User: The target is a winged helix-turn-helix domain-containing protein from an unclassified Streptomyces: MPRSLETLLGRPRAQILALLSEPASTTELAHRLNVSPPAVSQHLSVLAAAHLVDRTRHGRHVHYRQSPLGAALHTAQNDPPPHP
The starting binder is a 94-residue minibinder: MTEAERESIKRDIAYLEVQLGITGIAIEILKKLLKGFQAKLKVVKANYNPGSKASRKALADTKENIAVSKRFLAENKERYPAIQKDIAELKAML
Where do the two meet?

Reply: Two binder helices lie on a mostly greasy patch of the target. Along helix 1, Ile22 and Ile25 meet the target's Val46, with Ile22 also on Ser45. Ala26 sits on Ala49 and Ala50, Ile29 on Leu8, Leu9 and Ala50, and Leu30 on Ala50. Lys32 rests on Leu8, Leu33 on Leu69 and Leu73, and Phe37 on Leu69, while Lys40 forms a salt bridge with Asp79. From helix 2, Asn65 touches Leu69, Phe72 covers His51 and Leu69, Glu75 hydrogen-bonds to His51, and the Asn76 side chain hydrogen-bonds to the backbone of Ala49.

User: How far can I trust what follows?

Reply: Treat it as modelling: the structures and every shift in binding are computed, and none has been measured. Each mutant is compared with the working design and replaces it only if it ranks better.

User: Start with F37Y and N65E together.

Reply: This mutant is predicted to diminish binding greatly. Tyr37 still packs against the target's Leu69, but Glu65 gives up that leucine and only grazes Ala72. A likely reason is that a charged side chain suits this greasy spot poorly, though the pair can't be separated here.

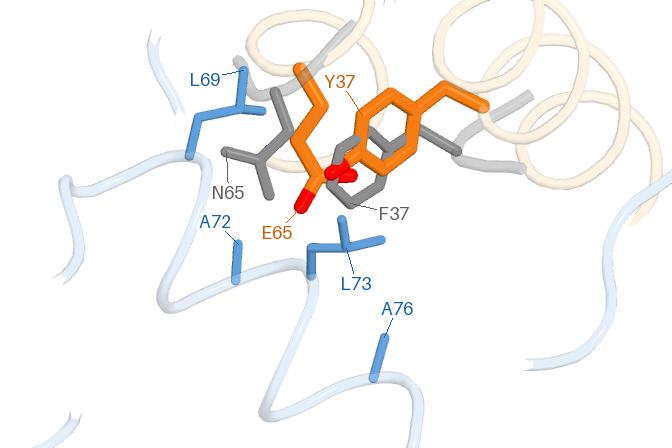
F37Y and N65E near the target's Leu69, Ala72, Leu73 and Ala76, with old side chains gray, new ones orange and target residues blue. The close-ups each come from a single predicted structure, whose polar contacts are dashed; only those that persist from model to model count as bonds in the text.

User: What about K32E with L33W?

Reply: It ranks far worse, by the model. Lys32 had lain on Leu8, and Leu33 on Leu69 and Leu73. The mutant has no reliable modelled placement, so its new contacts can't be read. Tryptophan may be too bulky for Leu33's place, and the charge reversal at 32 may also matter.

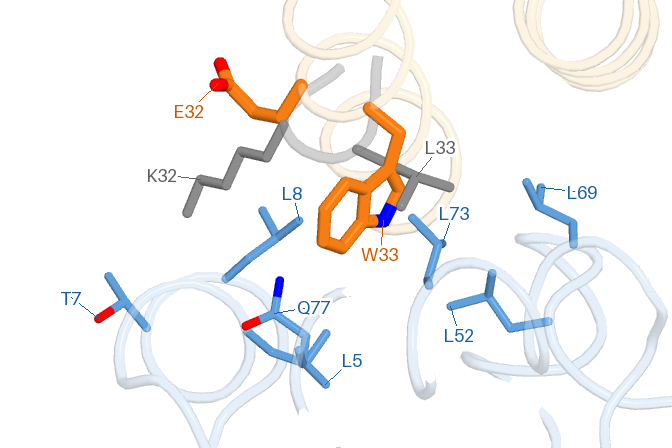
L33W and K32E, drawn with the target's Leu5, Thr7, Leu8, Leu52, Leu69, Leu73 and Gln77.

User: Next, I22H and L30Y.

Reply: Predicted affinity is much lower. Ile22 had packed on Ser45 and Val46, and Leu30 on Ala50; with the replacements, the model no longer settles on a dependable arrangement. Both new side chains are more polar than the ones they replace, which may weaken greasy packing, but the blame can't be divided.

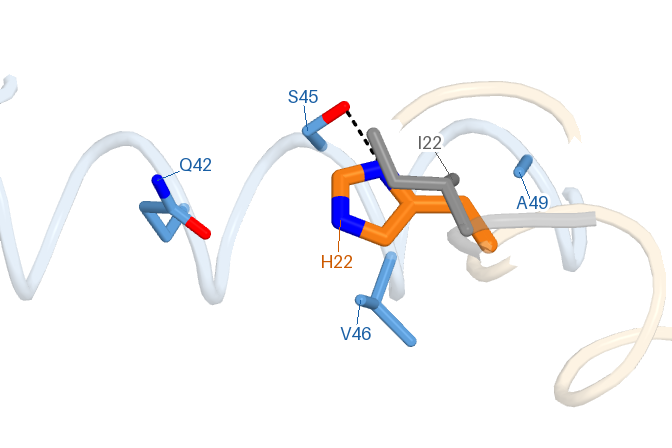
I22H beside the target's Gln42, Ser45, Val46 and Ala49.

User: And the triple mutant A26V, L30E, K32Y?

Reply: By the model, it is far less likely to bind. Ala26 had fitted against Ala49 and Ala50, Leu30 against Ala50, and Lys32 against Leu8. The prediction is too uncertain to show what replaces those contacts. Glutamate's charge facing Ala50 is a plausible problem, but three changes came at once.

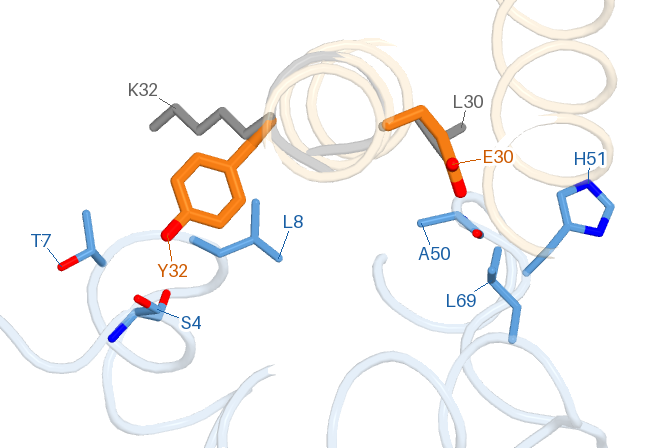
K32Y and L30E, laid onto the earlier design's pose, with the target's Ser4, Thr7, Leu8, Ala50, His51 and Leu69.

User: Does A26I work alongside F72Y?

Reply: No, the pair is a much poorer predicted binder. Ala26 is a small residue against two small target residues, Ala49 and Ala50, so the larger isoleucine may crowd them. Phe72 had covered His51 and Leu69. Neither new contact can be trusted in this model, and the result alone doesn't say which replacement hurts.

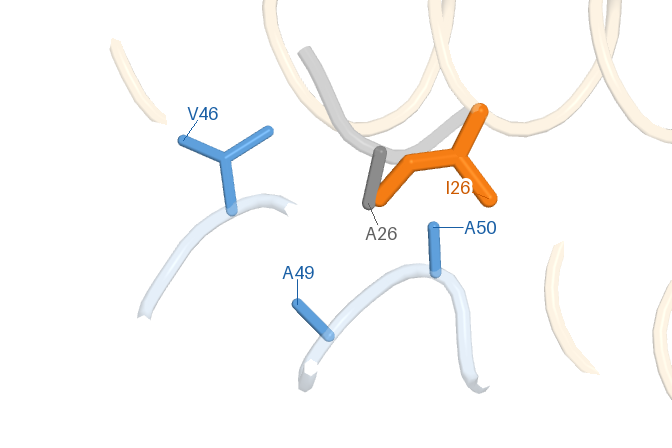
A26I facing the target's Val46, Ala49 and Ala50.

User: Now a single replacement, K40E.

Reply: It is predicted to diminish binding greatly. In the working design, Lys40 pairs with the target's Asp79. Glu40 makes no steady contact, and a negative charge near another negative charge would be expected to repel it. Nothing else changed, so this loss belongs to position 40.

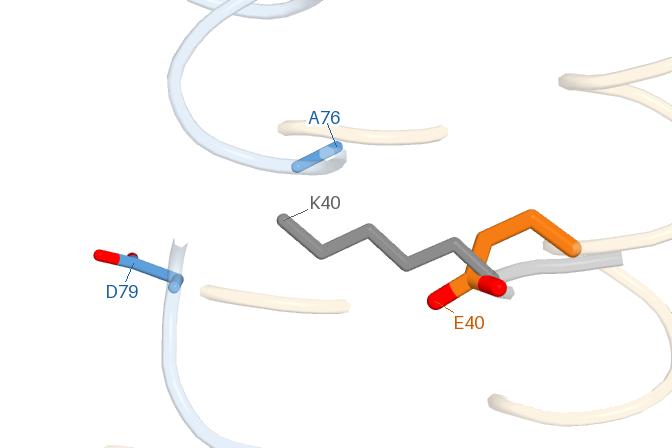
K40E near the target's Ala76 and Asp79.

User: Try tryptophan at two places, L33W and K40W.

Reply: The double mutant ranks far worse. It takes away Leu33's packing on Leu69 and Leu73 along with Lys40's salt bridge to Asp79, and no trustworthy pose shows what the tryptophans do instead. Bulk at 33 and lost charge at 40 are both possible causes.

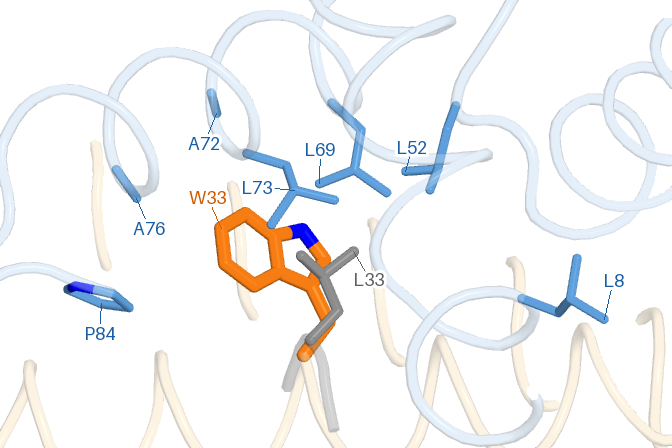
L33W among the target's Leu8, Leu52, Leu69, Ala72, Leu73, Ala76 and Pro84.

User: What if two isoleucines are trimmed, I25T and I29V?

Reply: Predicted affinity is lower, though the drop is less severe than those so far. Thr25 keeps its contact with Val46. Val29 holds on to Leu9 but loses Leu8 and Ala50, perhaps because it is smaller. That makes I29V the likelier culprit, without proving it.

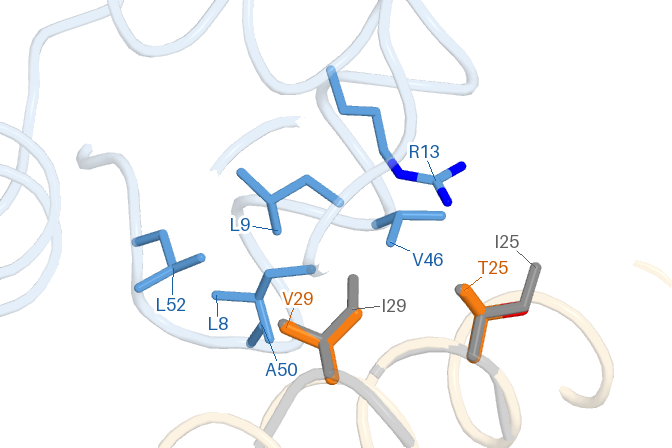
I29V and I25T, with the target's Leu8, Leu9, Arg13, Val46, Ala50 and Leu52.

User: And I22Y with F72Q?

Reply: This is a much poorer predicted binder. Ile22 had packed on Ser45 and Val46, and Phe72 on His51 and Leu69. The mutant's placement is too unsure to compare contacts. Gln72 lacks the aromatic ring and is more polar, which may cost packing on Leu69; Tyr22 may contribute too.

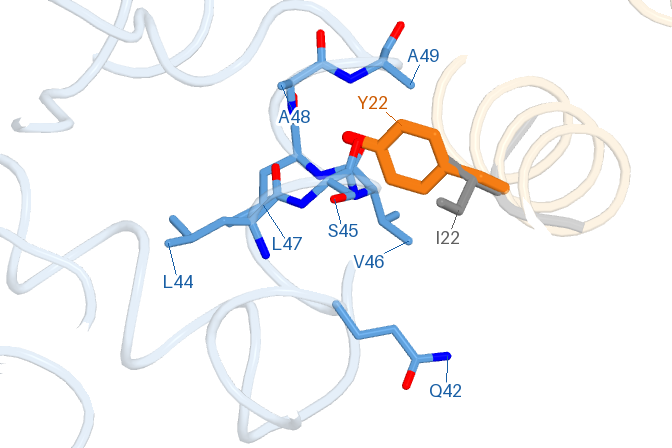
I22Y, laid onto the earlier design's pose, near the target's Gln42, Leu44, Ser45, Val46, Leu47, Ala48 and Ala49.

User: How about I29M, L30N and K40N?

Reply: The model puts it far below the working design. Three anchors change together: Ile29 on Leu8, Leu9 and Ala50, Leu30 on Ala50, and Lys40 with Asp79. The new pose is unreliable. Asparagine offers less greasy surface at 30 and no charge at 40, so either could contribute.

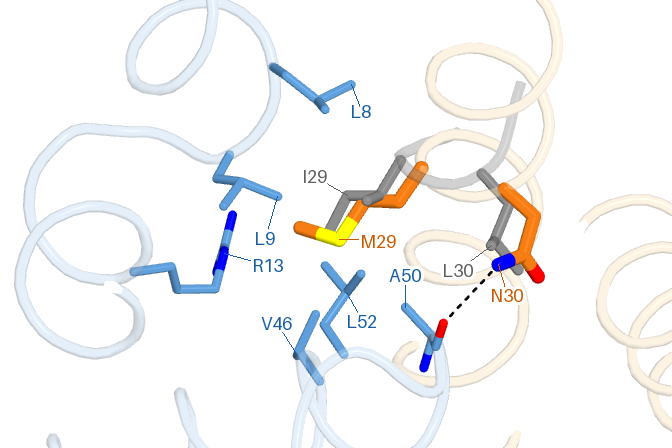
I29M and L30N beside the target's Leu8, Leu9, Arg13, Val46, Ala50 and Leu52.

User: Next, V18N with F72Y.

Reply: This mutant is predicted to boost binding, and both replacements are carried forward. Val18 had no steady contact with the target, whereas Asn18 hydrogen-bonds to Gln42, and Ile22 now packs on Gln42 as well. Tyr72 keeps Phe72's contacts with His51 and Leu69. The new polar contact may help, but the two effects aren't separated. Since F72Y is tolerated here, suspicion in the earlier A26I pair shifts toward A26I.

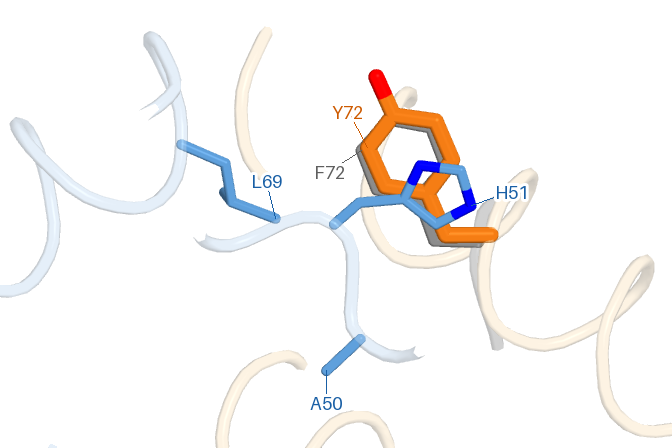
F72Y over the target's Ala50, His51 and Leu69.

User: On that new working design, what does L33Q do alone?

Reply: It ranks far worse, by the model. Gln33 still touches both Leu69 and Leu73, so the list of contacts doesn't show the loss. The probable reason is polarity: an amide is a poor match for two leucines.

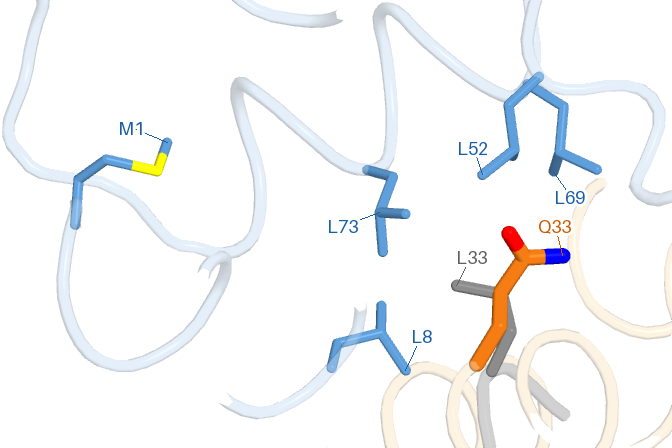
L33Q with the target's Met1, Leu8, Leu52, Leu69 and Leu73.

User: I29E, K40R and Y72L?

Reply: Predicted affinity falls sharply. In the current working design, Ile29 packs on Leu9, Tyr72 covers His51 and Leu69, and Lys40 has no steady target contact. The mutant can't be placed with confidence. A charge at 29, against leucine, is the most obvious mismatch, but losing the ring at 72 might also count.

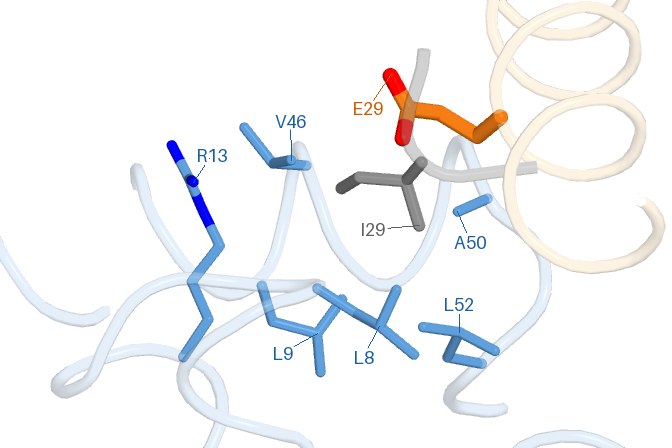
I29E near the target's Leu8, Leu9, Arg13, Val46, Ala50 and Leu52.

User: Then I25A, K32I and N65D.

Reply: The triple mutant is a poorer predicted binder. Ala25 still meets Val46, and Ile32 keeps Leu8 while adding Pro2. Asp65, however, now only skims Leu69 and Ala72. Its charge may suit that greasy surface badly, as with N65E, though neither trial isolates position 65.

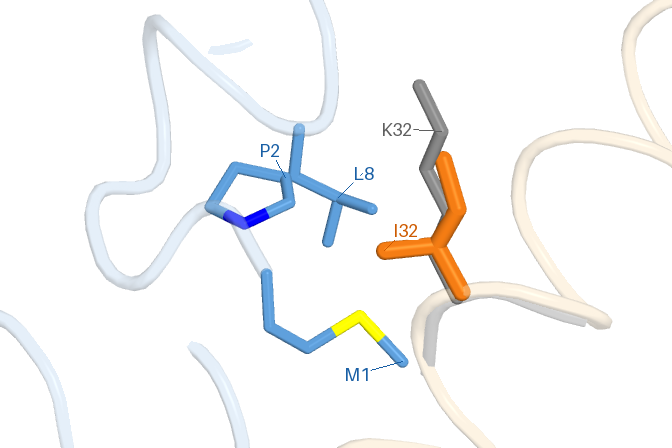
K32I alongside the target's Met1, Pro2 and Leu8.

User: What about I25T by itself?

Reply: It ranks better, so Thr25 joins the working design. Both isoleucine and threonine pack on Val46, and the contacts don't explain the gain. The result also makes I29V the stronger suspect in the earlier I25T and I29V pair, allowing for the changed background.

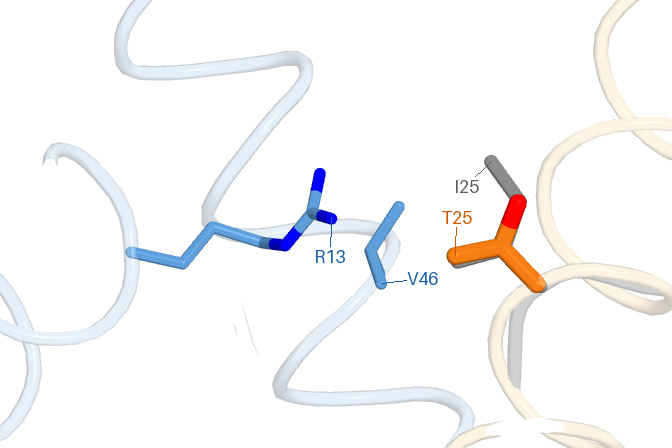
I25T at the target's Arg13 and Val46.

User: Now L33I, E64Q and N65F.

Reply: This mutant is more likely to bind, by the model, and all three replacements are kept. Ile33 leaves Leu69 but reaches Leu8 and Leu52 while holding Leu73. Phe65 packs on Pro68, Leu69 and Ala72, where Asn65 had only Leu69, and Phe37 gains Leu73. Position 64 has no steady contact before or after. More greasy contact is the likely source of the gain, shared in unknown proportions.

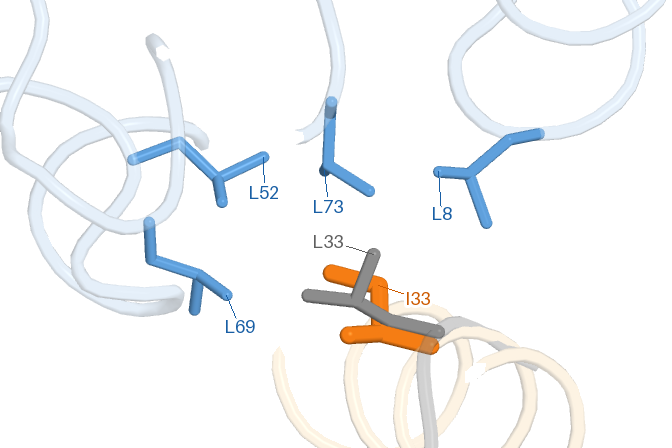
L33I with the target's Leu8, Leu52, Leu69 and Leu73.

User: And K32Q with F65Y?

Reply: Predicted binding is about the same, so the working design stays put. Gln32 still packs on Leu8. Tyr65 keeps Leu69 and Ala72 but loses Pro68. Both swaps preserve most of the packing, which may be why little changes.

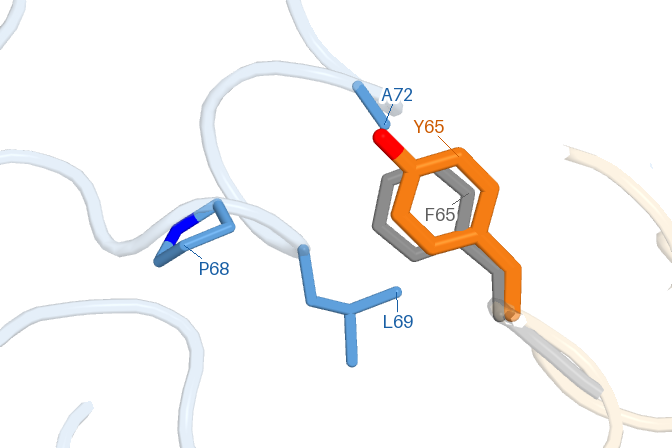
F65Y against the target's Pro68, Leu69 and Ala72.

User: So which design comes out on top?

Reply: The working design carrying V18N, I25T, L33I, E64Q, N65F and F72Y does. It is predicted to bind far better than the start, with a confidently modelled interface.
Final design: MTEAERESIKRDIAYLENQLGITGTAIEILKKILKGFQAKLKVVKANYNPGSKASRKALADTKQFIAVSKRYLAENKERYPAIQKDIAELKAML

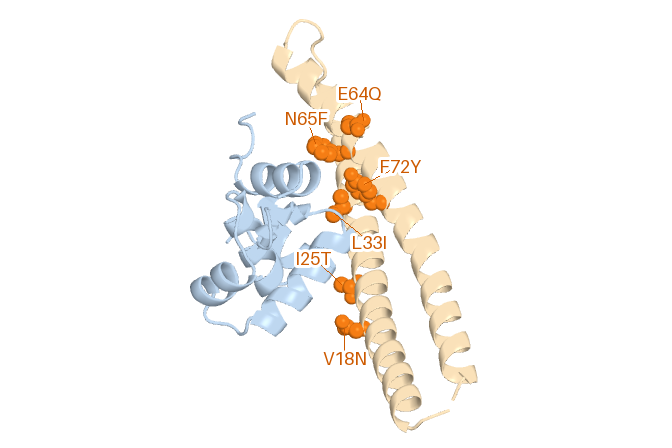
The whole final complex, with the target pale blue, the binder pale orange and the side chains that differ from the start shown as orange spheres.

User: What does this target want from a binder?

Reply: The predictions favor a greasy stripe on helix 1. Position 33 needs a compact, greasy side chain: glutamine alone does great harm, and tryptophan appears only in losing pairs. Isoleucine at 22 and 29, leucine at 30 and alanine at 26 are the safest choices, since every mutant altering them ranks worse, though always in combination. Position 25 accepts threonine.

On helix 2, position 65 seems to want an aromatic ring over Pro68, Leu69 and Ala72, and acids there appear only in losing mutants. Position 72 suits phenylalanine or tyrosine over His51 and Leu69. Polar groups look useful at the rim: Asn18 with Gln42, Glu75 with His51, and Asn76 with the backbone of Ala49. Position 32 tolerates lysine or glutamine on Leu8. At 40, avoid glutamate near Asp79; lysine is the safe choice, even though its salt bridge isn't part of the final interface. Above all, keep charge out of the greasy center and bulk away from Ala49 and Ala50.